# Designing a minibinder against a CinA C-terminal domain

Our target is a CinA C-terminal domain-containing protein from Gammaproteobacteria.

Target sequence: MQQILSGSDISGPVQAAVKIGQLLKASGCRVTTAESCTGGWIAQSLTAVPGSSEWFDLGLVTYSNEAKQQYLQVSADTLSRFGAVSEATARQMALGALTAGNADFSMISSGIAGPDGGTADKPVGTVWLAWGVRQGSELTCEAQVYHFDGDREAIRRASVHTALAGLIARLERLQGA

Starting binder, 63 residues: MQTLTIRARRADEAFEAFYDWYAERYGISRDDAVFAGNERLESVTVRKDDDDPDYRLFRFVFR

Folding the sequences together gives this model.
């Protein structure tokens, strides 16, 4: 469980999104999302900010493997071998989202929110998050696994908070350099 | 670290080509190459091809 998890903190995602908007606007950058387990909640948090159309064009909810292949160009072999909830898939989703949205940043969620769907290797609460970054003419990405506690809503909420916080950290590092 | 650059139109095509290359390079099955290739992969960078904008250059850096 991440330190930012709060079951009743309704200001967290929107407050993070306000900060993201300020950072993106200041740098003239845009963000795209590609969500699975969070179901569009990252995009909803971003679009709750007035003026978000200046830095947010596209959010995708790719809830099936076929959608990940078609809209995010995720390799069929990667999905077959590792499944949707994996580093390899999250990395490819992050690159695909940057391309699909012609964006400078992307945020990715793919995980097992439960109550069913877990395995010994990937128990309920296993969520891969990833961030894509455009630096000059090059696209790169980072993926990270988290193991969140709680019920389906708690896991989804923690995923949203963590994705948004991760983007803020990356924006601040690039601007603070 | 090893680097392989693959020219492709689409990211999925680039990753499939990386797996094909990996399988041939190490003499293993394609399924094993998908596993091993991703396990060793450290980063992928992507940029537009200078000669044809429909293509991208995918640079795979791996152990």
């Amino acid at each position: 469980m991440q330190q930012i998890l709060s079951g009743s903190d309704i200001s967290g995602p929107v407050q993070a999104a306000v900060k993201i908007g300020q950072l993106l606007k200041a740098s003239g950058c845009r963000v795209t999302t590609a969500e699975s387990c969070t179901g569009g909640w990252i995009a909803q948090s971003l679009t709750a900010v007035p003026g978000s159309s200046e830095w947010f064009d596209l959010g995708l909810v790719t809830y099936s493997n076929e959608a990940k292949q078609q809209y995010l160009q995720v390799s069929a072999d990667t999905l077959s071998r590792f499944g949707a909830v994996s580093e390899a898939t999250a990395r490819q989703m992050a690159l695909g989202a940057l391309t699909a949205g012609n964006a400078d940043f992307s945020m990715i969620s793919s995980g097992i929110a439960g109550p069913d769907g877990g395995t010994a290797d990937k128990p309920v609460g296993t969520v891969w998050l990833a961030w894509g970054v455009r630096q000059g003419s090059e696209l790169t990405c980072e993926a990270q696994v988290y193991h969140f506690d709680g019920d389906r809503e708690a896991i989804r909420r923690a995923s949203v908070h963590t994705a948004l916080a991760g983007l803020i950290a990356r924006l601040e590092r690039l601007q603070g350099a | 670290m090893q680097t392989l650059t693959i020219r492709a139109r689409r990211a999925d095509e680039a990753f499939e080509a990386f797996y094909d290359w990996y399988a041939e390079r190490y003499g293993i099955s394609r399924d094993d190459a998908v596993f091993a290739g991703n396990e060793r992969l450290e980063s992928v960078t992507v940029r537009k091809d200078d000669d044809d904008p429909d293509y991208r250059l995918f640079r795979f850096v791996f152990r």

Nobody has measured binding here: the structures, and every effect I describe, come out of a structure prediction model.

## The middle of helix 1

The first mutant carries two mutations in the binder's helix 1, F15I and E16F. Applied to this binder, F15I with E16F is predicted to be detrimental to binding the target. In the parent sequence, F15 rests against the target's Q92 and L95. Its neighbor E16 hydrogen-bonds to S75 and to the backbone of A76 and D77, although its negative charge also sits close to that of D77. The mutant gives no reliable pose, so there are no new contacts to compare. My inference is that F16 costs something, because phenylalanine cannot replace glutamate's hydrogen bonds. The two mutations come together, though, so F15I can't be judged separately. The parent sequence stays as it was.

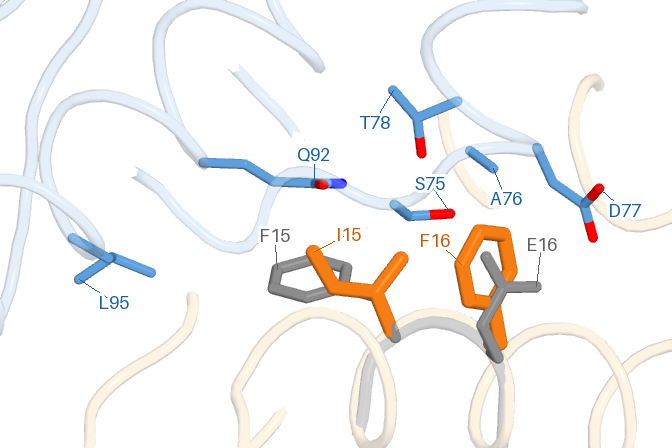
Close-up of F15I and E16F laid onto the earlier design's pose, with the old side chains in gray, the new ones in orange and target residues S75, A76, D77, T78, Q92 and L95 in blue. Dashes in these pictures mark polar contacts in a single prediction; some don't hold up in repeat predictions, and the text doesn't count them.

## Helix 2 and strand 2

The next mutant combines R30K in helix 2 with V46Q and K48E in strand 2. For this trio, predicted binding to the target is higher. K30 keeps the salt bridge that R30 made with the target's D77, as you'd expect when one positive side chain replaces another. V46 touched L95 and L139 and shared a backbone-to-backbone hydrogen bond with L139; Q46 keeps only the L139 packing in this model. K48 just grazed S137, and E48 has no lasting contact. Elsewhere, the binder's R10 gains a hydrogen bond to the backbone of Q69, while L41 loses its packing on R91. That mixed picture doesn't explain the gain, and no single mutation can claim it. All three are carried forward into the new parent sequence.

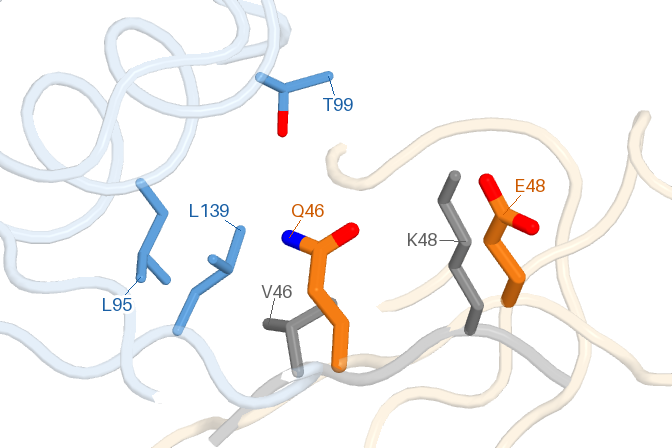
Close-up of V46Q and K48E, with target residues L95, T99 and L139.

## The start of helix 1, beside Q73

Now a single mutation near the start of helix 1: D12N. On these predictions I'd call D12N a clear loser for binding the target, by a large margin. In the parent sequence, D12 packs against the target's Q73 and pairs with it backbone to backbone. With N12, the model no longer settles on a trustworthy pose, so we can't say which contacts survive. Asparagine is almost the same size as aspartate but has no negative charge, so I infer that the charge matters here. The parent sequence keeps D12.

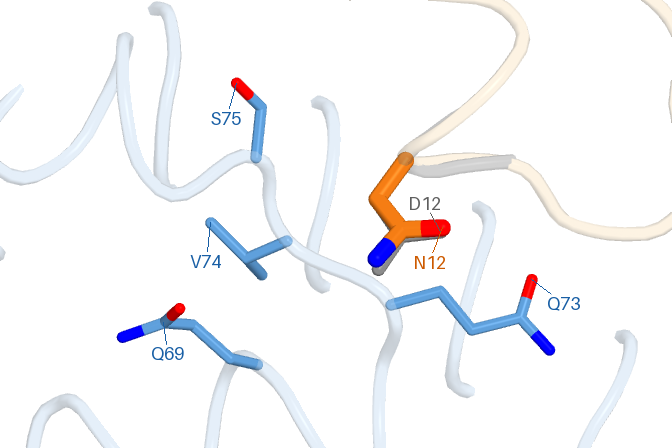
Close-up of D12N, with target residues Q69, Q73, V74 and S75.

One residue earlier in the same helix, the next mutant makes A11L. Applied to this binder, A11L is predicted to be highly beneficial for binding the target. A11 offers only a backbone hydrogen bond to Q73. L11 keeps that bond, and its larger side chain also packs on Q73, Q92 and L95. Strand 2 changes as well: T45 now packs on T140, and Q46 regains the backbone pairing with L139. There are losses too, with R10, E16 and Y19 each giving up a hydrogen bond, to Q69, D77 and Q92 respectively. The likely reason for the net gain is the added greasy surface, which suits a neighbor like L95. A11L joins the parent sequence.

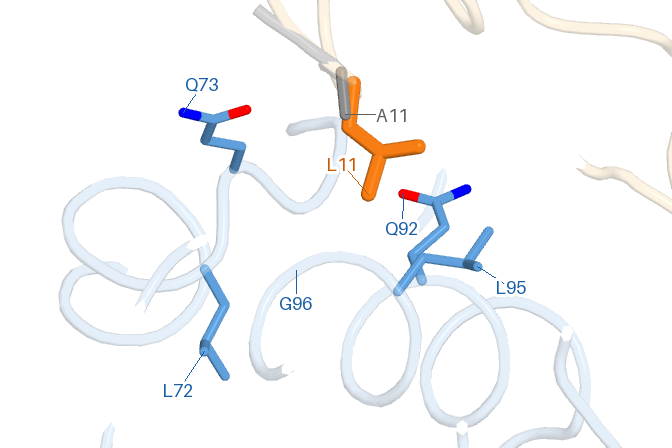
Close-up of A11L, with target residues L72, Q73, Q92, L95 and G96.

With L11 in place, D12N is tried again. For D12N, predicted binding to the target is again much lower. This time the model does give a usable pose, and N12 keeps everything D12 had: the backbone pairing with Q73 and the packing on Q73 and S75. The only listed loss is next door, where L11 no longer packs on Q73. That seems a small change for such a large drop, so the contacts don't fully explain it. The missing negative charge remains my best inference. D12 stays in the parent sequence.

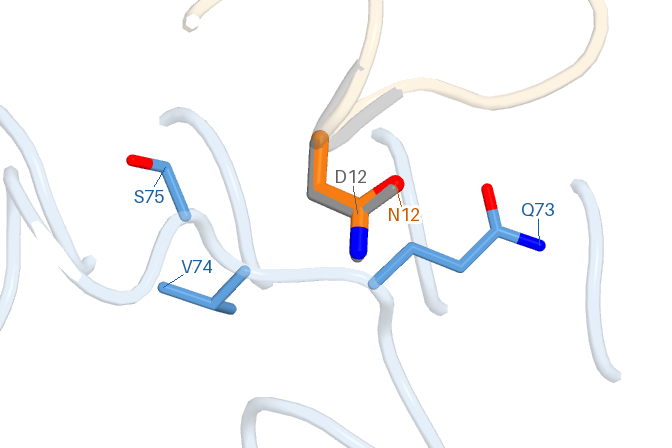
Close-up of D12N in the binder that carries L11, with target residues Q73, V74 and S75.

## Strand 2, beside L95 and L139

In strand 2, the next mutant makes V44I, which adds a single carbon. On the model's evidence I'd call V44I a loser for binding the target, and a heavy one. V44 packs on the target's L95, and I44 does the same. What disappears is a hydrogen bond between the neighboring T45 and E138. Perhaps the extra bulk is poorly tolerated where the strand meets the target, though that's an inference and not something the contacts prove. The parent sequence keeps V44.

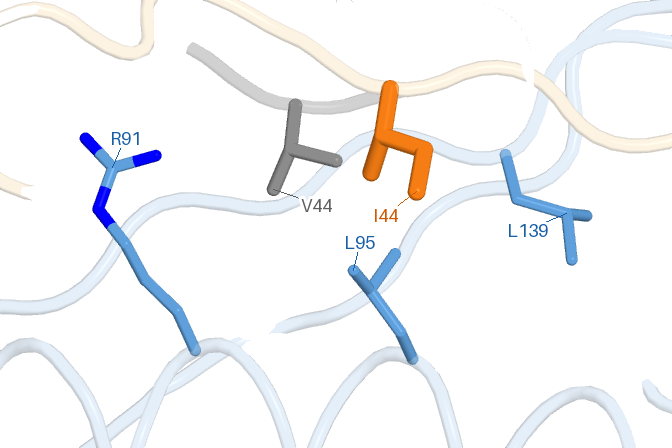
Close-up of V44I, with target residues R91, L95 and L139.

The following mutant pairs E42Q with Q46L, both in strand 2. Applied to this binder, the pair is predicted to be detrimental to binding the target. E42 only grazes R91, and so does Q42, but the swap removes a negative charge near a positive one. Q46 packs on L139 and pairs with its backbone; L46 keeps both contacts and adds packing on L95. So the mutant gains greasy contact and still comes out behind. T45 again loses its hydrogen bond to E138, which may contribute. With two mutations made together, we can't say which one does the harm. Neither is kept.

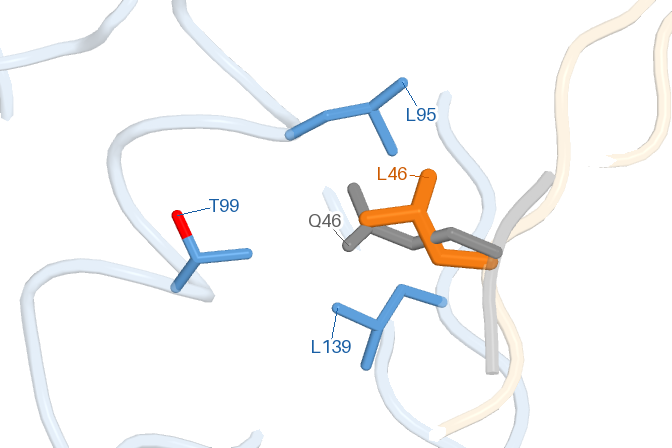
Close-up of Q46L, with target residues L95, T99 and L139.

## Both helices and strand 2

Next comes D12E in helix 1 together with F35Y in helix 2. For this pair, predicted binding to the target is much lower. The contacts hardly move: E12 still pairs with Q73 and packs on Q73 and S75, while Y35 still packs on R81 and F82, as F35 did. They therefore don't explain the drop. E12 keeps the negative charge on a longer side chain, so if D12E is at fault, charge alone isn't enough and length matters too. But F35Y could equally be responsible. The parent sequence is unchanged.

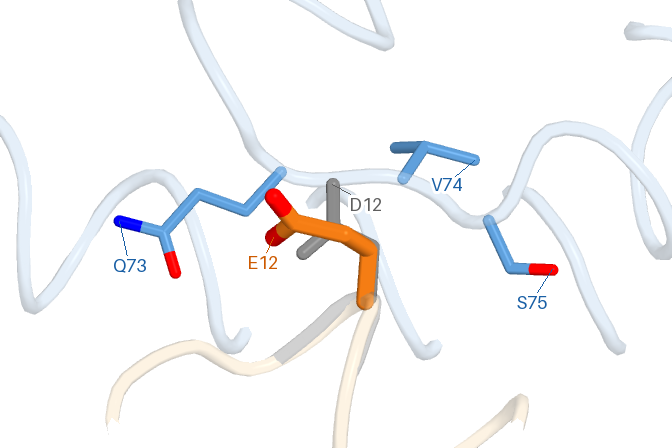
Close-up of D12E, with target residues Q73, V74 and S75.

The next mutant carries three mutations: Y19T in helix 1, F35I in helix 2 and Q46L in strand 2. Going by the predictions, I'd call this trio a loser for binding the target, and by a wide margin. Y19 packs on D77 and hydrogen-bonds to T78, whereas T19 has no steady contact at all. I35 keeps R81 but loses F82. L46 adds L95, as it did before. Around them, E16 loses its hydrogen bond to S75 and its packing on D77, and T45 loses E138. The much smaller side chain at position 19 is a plausible cause, but the trio doesn't isolate it. The parent sequence carries on without these mutations.

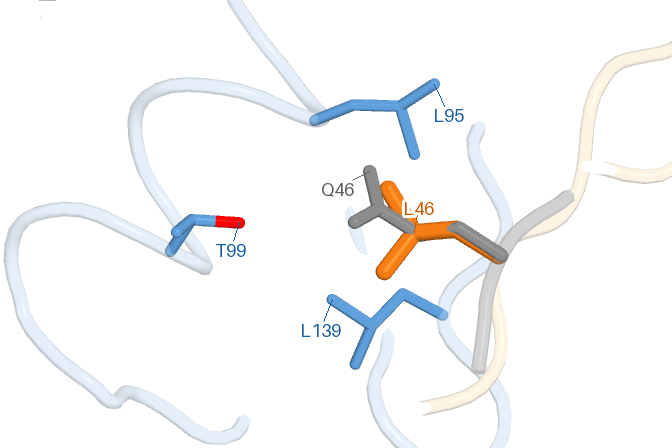
Close-up of Q46L from the mutant that also carries Y19T and F35I, with target residues L95, T99 and L139.

Now D12T in helix 1 is combined with R47Y in strand 2. Applied to this binder, the combination is predicted to be strongly detrimental to binding the target. D12 has its usual contacts with Q73 and S75, while R47 lightly touches S137 and E138. The mutant has no dependable pose, so its own contacts can't be read. Threonine lacks aspartate's charge, and tyrosine lacks arginine's, which could have suited E138. Either loss might matter, and this mutant can't separate them. Both original residues stay.

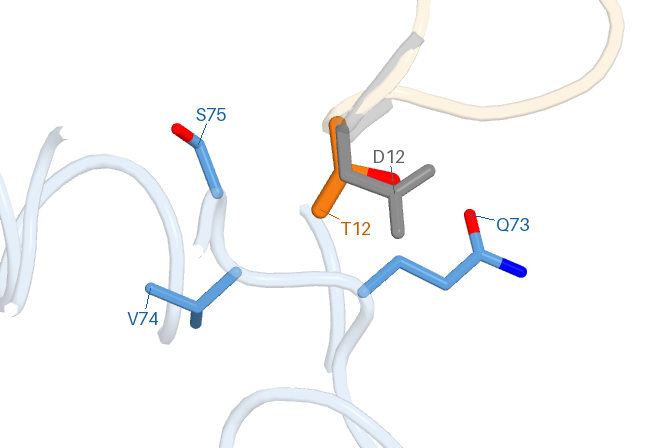
Close-up of D12T laid onto the earlier design's pose, with target residues Q73, V74 and S75.

Another triple follows: L11M in helix 1, F35H in helix 2 and V44M in strand 2. For these three together, predicted binding to the target is lower. M11 reproduces every contact of L11, namely the backbone bond to Q73 and the packing on Q73, Q92 and L95. H35 and M44 do less well. H35 only grazes R81 and F82, where F35 packs on them, and M44 only brushes L95 and L139, where V44 packs on L95. Histidine is more polar than phenylalanine, which may suit F82 less. Still, the blame can't be divided among the three, and the parent sequence stands.

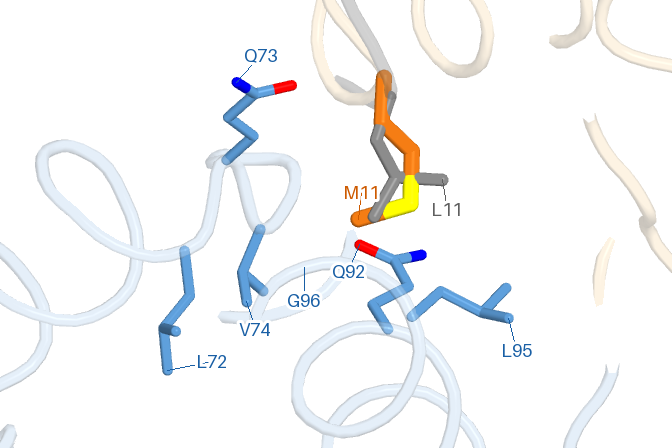
Close-up of L11M, with target residues L72, Q73, V74, Q92, L95 and G96.

## E16 and Q46, one at a time

Back in helix 1, the next mutant makes E16I alone. From the modelled result, I'd call E16I a loser for binding the target, with a large effect. E16 hydrogen-bonds to S75 and packs on D77, even though those two acids sit close together. I16 loses the hydrogen bond and merely skims D77, and T45 drops its bond to E138. Isoleucine is greasy and can't hydrogen-bond through its side chain, so I infer that the bond to S75 is worth more than the relief from the nearby like charge. E16 remains in the parent sequence.

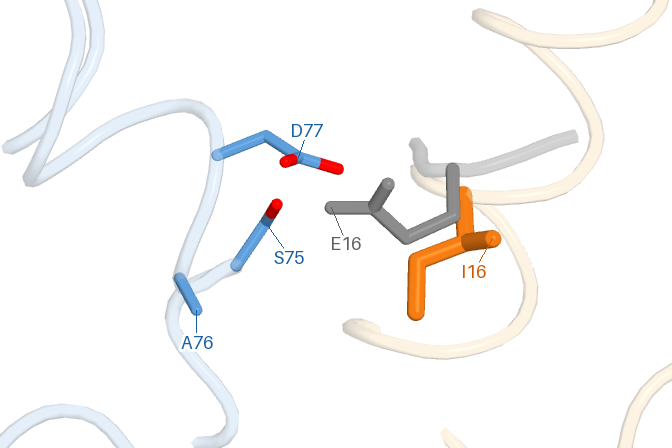
Close-up of E16I, with target residues S75, A76 and D77.

In strand 2, Q46N shortens the side chain by one carbon. Applied to this binder, Q46N is predicted to be detrimental to binding the target. N46 still packs on L139 and still pairs with its backbone, exactly as Q46 does. The contacts therefore offer no explanation. The shorter reach of asparagine is the obvious difference, but that's only a guess at the cause. Q46 stays.

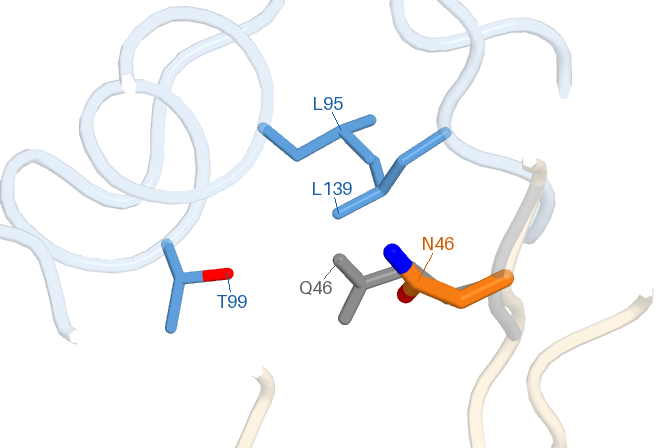
Close-up of Q46N, with target residues L95, T99 and L139.

## Helix 2, strand 2 and their neighbors

The next mutant joins G37A in helix 2 to T45S in strand 2. For this pair, predicted binding to the target is higher. Position 37 has no steady contact with the target before or after. S45 keeps the hydrogen bond to E138 and the packing on T140, losing only the packing on E138. Since no contact is gained, the interface doesn't account for the improvement. Alanine generally favors helices more than glycine does, so G37A may help the binder hold its shape, but the pair leaves credit undivided. Both mutations enter the parent sequence.

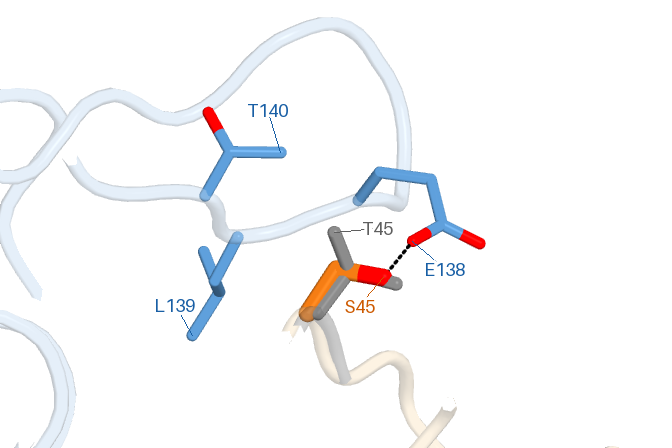
Close-up of T45S, with target residues E138, L139 and T140.

F35V, in helix 2, is tested by itself. As far as the model can tell, I'd call F35V neutral for binding the target. F35 packs on R81 and F82, while the smaller V35 only grazes them. In return, the neighboring V34 starts to pack on F82. That may compensate for the lost bulk. With no improvement to carry forward, the parent sequence keeps F35.

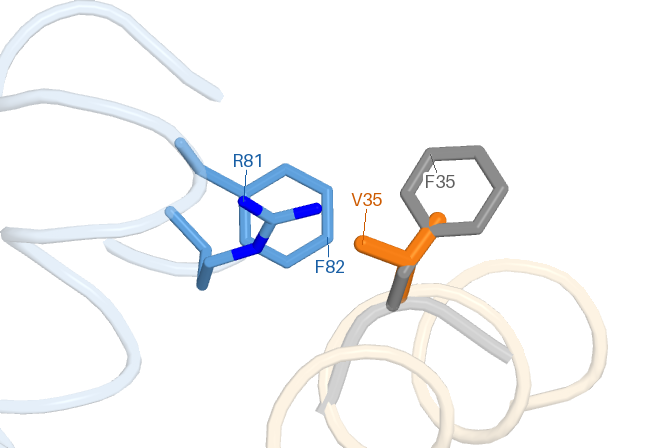
Close-up of F35V, with target residues R81 and F82.

The next triple is L11A in helix 1, F35L in helix 2 and R56I in strand 3. Applied to this binder, the triple is predicted to be strongly detrimental to binding the target. L11A undoes the earlier A11L: A11 keeps its backbone bond to Q73 but loses the packing on Q73, Q92 and L95. L35 holds on to F82 and gives up R81, while D31 begins to pack on R81. R56 barely met L139, and I56 has no steady contact. Losing leucine's greasy surface at position 11 is the likeliest reason, in line with the earlier gain, though the other two mutations may add to it. The parent sequence is kept.

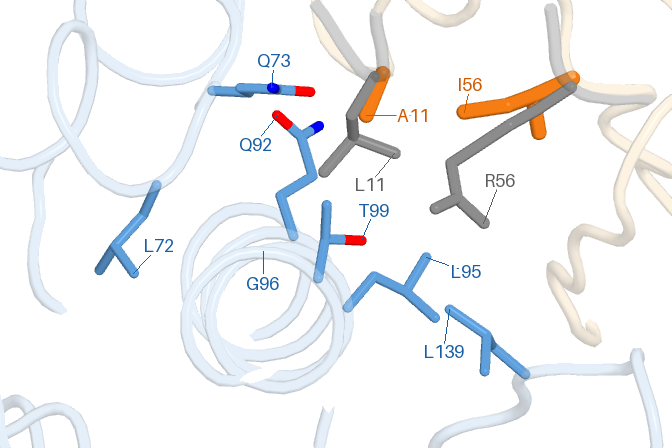
Close-up of L11A and R56I, with target residues L72, Q73, Q92, L95, G96, T99 and L139.

One more triple combines D31W in helix 2, L41Q in the loop after it and R47T in strand 2. For this set, predicted binding to the target is much lower. W31 packs on R81, which D31 only grazed, so contact there actually grows, but aspartate's negative charge beside that arginine is gone. Q41 loses the backbone hydrogen bond that L41 made to R91. T47 still grazes S137 but no longer E138. S45 loses both E138 and T140, and L11 loses Q92. New contacts from R10, F15 and E16 evidently don't make up for this in the prediction. No single mutation can be singled out, and none is kept.

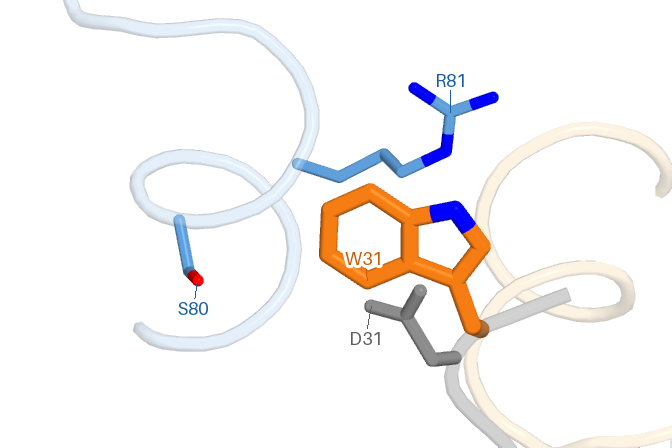
Close-up of D31W, with target residues S80 and R81.

## The final sequence

The best design overall is therefore the parent sequence carrying A11L, R30K, G37A, T45S, V46Q and K48E, and it is predicted to bind far better than the starting binder.

Final binder: MQTLTIRARRLDEAFEAFYDWYAERYGISKDDAVFAANERLESVSQREDDDDPDYRLFRFVFR

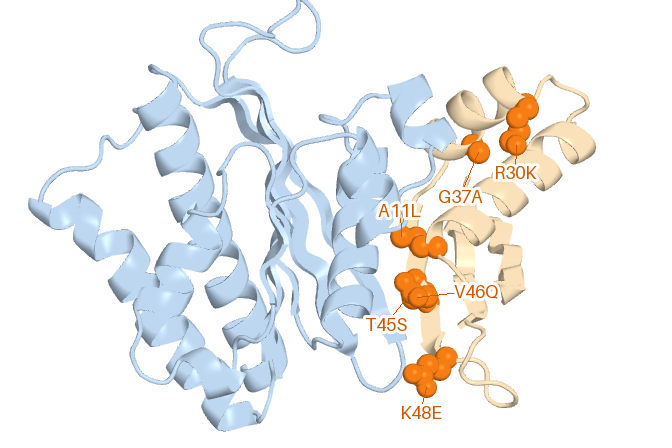
The whole final complex, with the target in pale blue, the binder in pale orange and the side chains that differ from the start as orange spheres.

## What this target wants from a binder

The predictions favor a binder whose helix 1 does much of the work. Position 11 wants a large greasy side chain against Q92 and L95, and leucine is the best one tried. Position 12 wants aspartate: asparagine fails twice on its own, and glutamate and threonine fail in company. Position 16 wants glutamate, for its hydrogen bond to S75. Position 19 probably wants tyrosine, beside D77 and T78, though its replacement was only tried within a triple.

In helix 2, position 30 wants a positive charge facing D77, and lysine and arginine both supply it. Position 35 accepts phenylalanine or valine about equally. An acid at position 31, near R81, looks sensible but was never tested alone.

In strand 2, position 44 wants valine against L95, and extra bulk is best avoided. A small residue that can hydrogen-bond to E138 suits position 45. Glutamine is favored at 46: asparagine does worse alone, and leucine appears only in losing combinations, despite touching more of the target.

So avoid greasy replacements at 16 and any loss of charge at 12, and don't judge a mutation by its contacts alone. Several of these mutants keep nearly all of theirs and are still predicted to bind worse.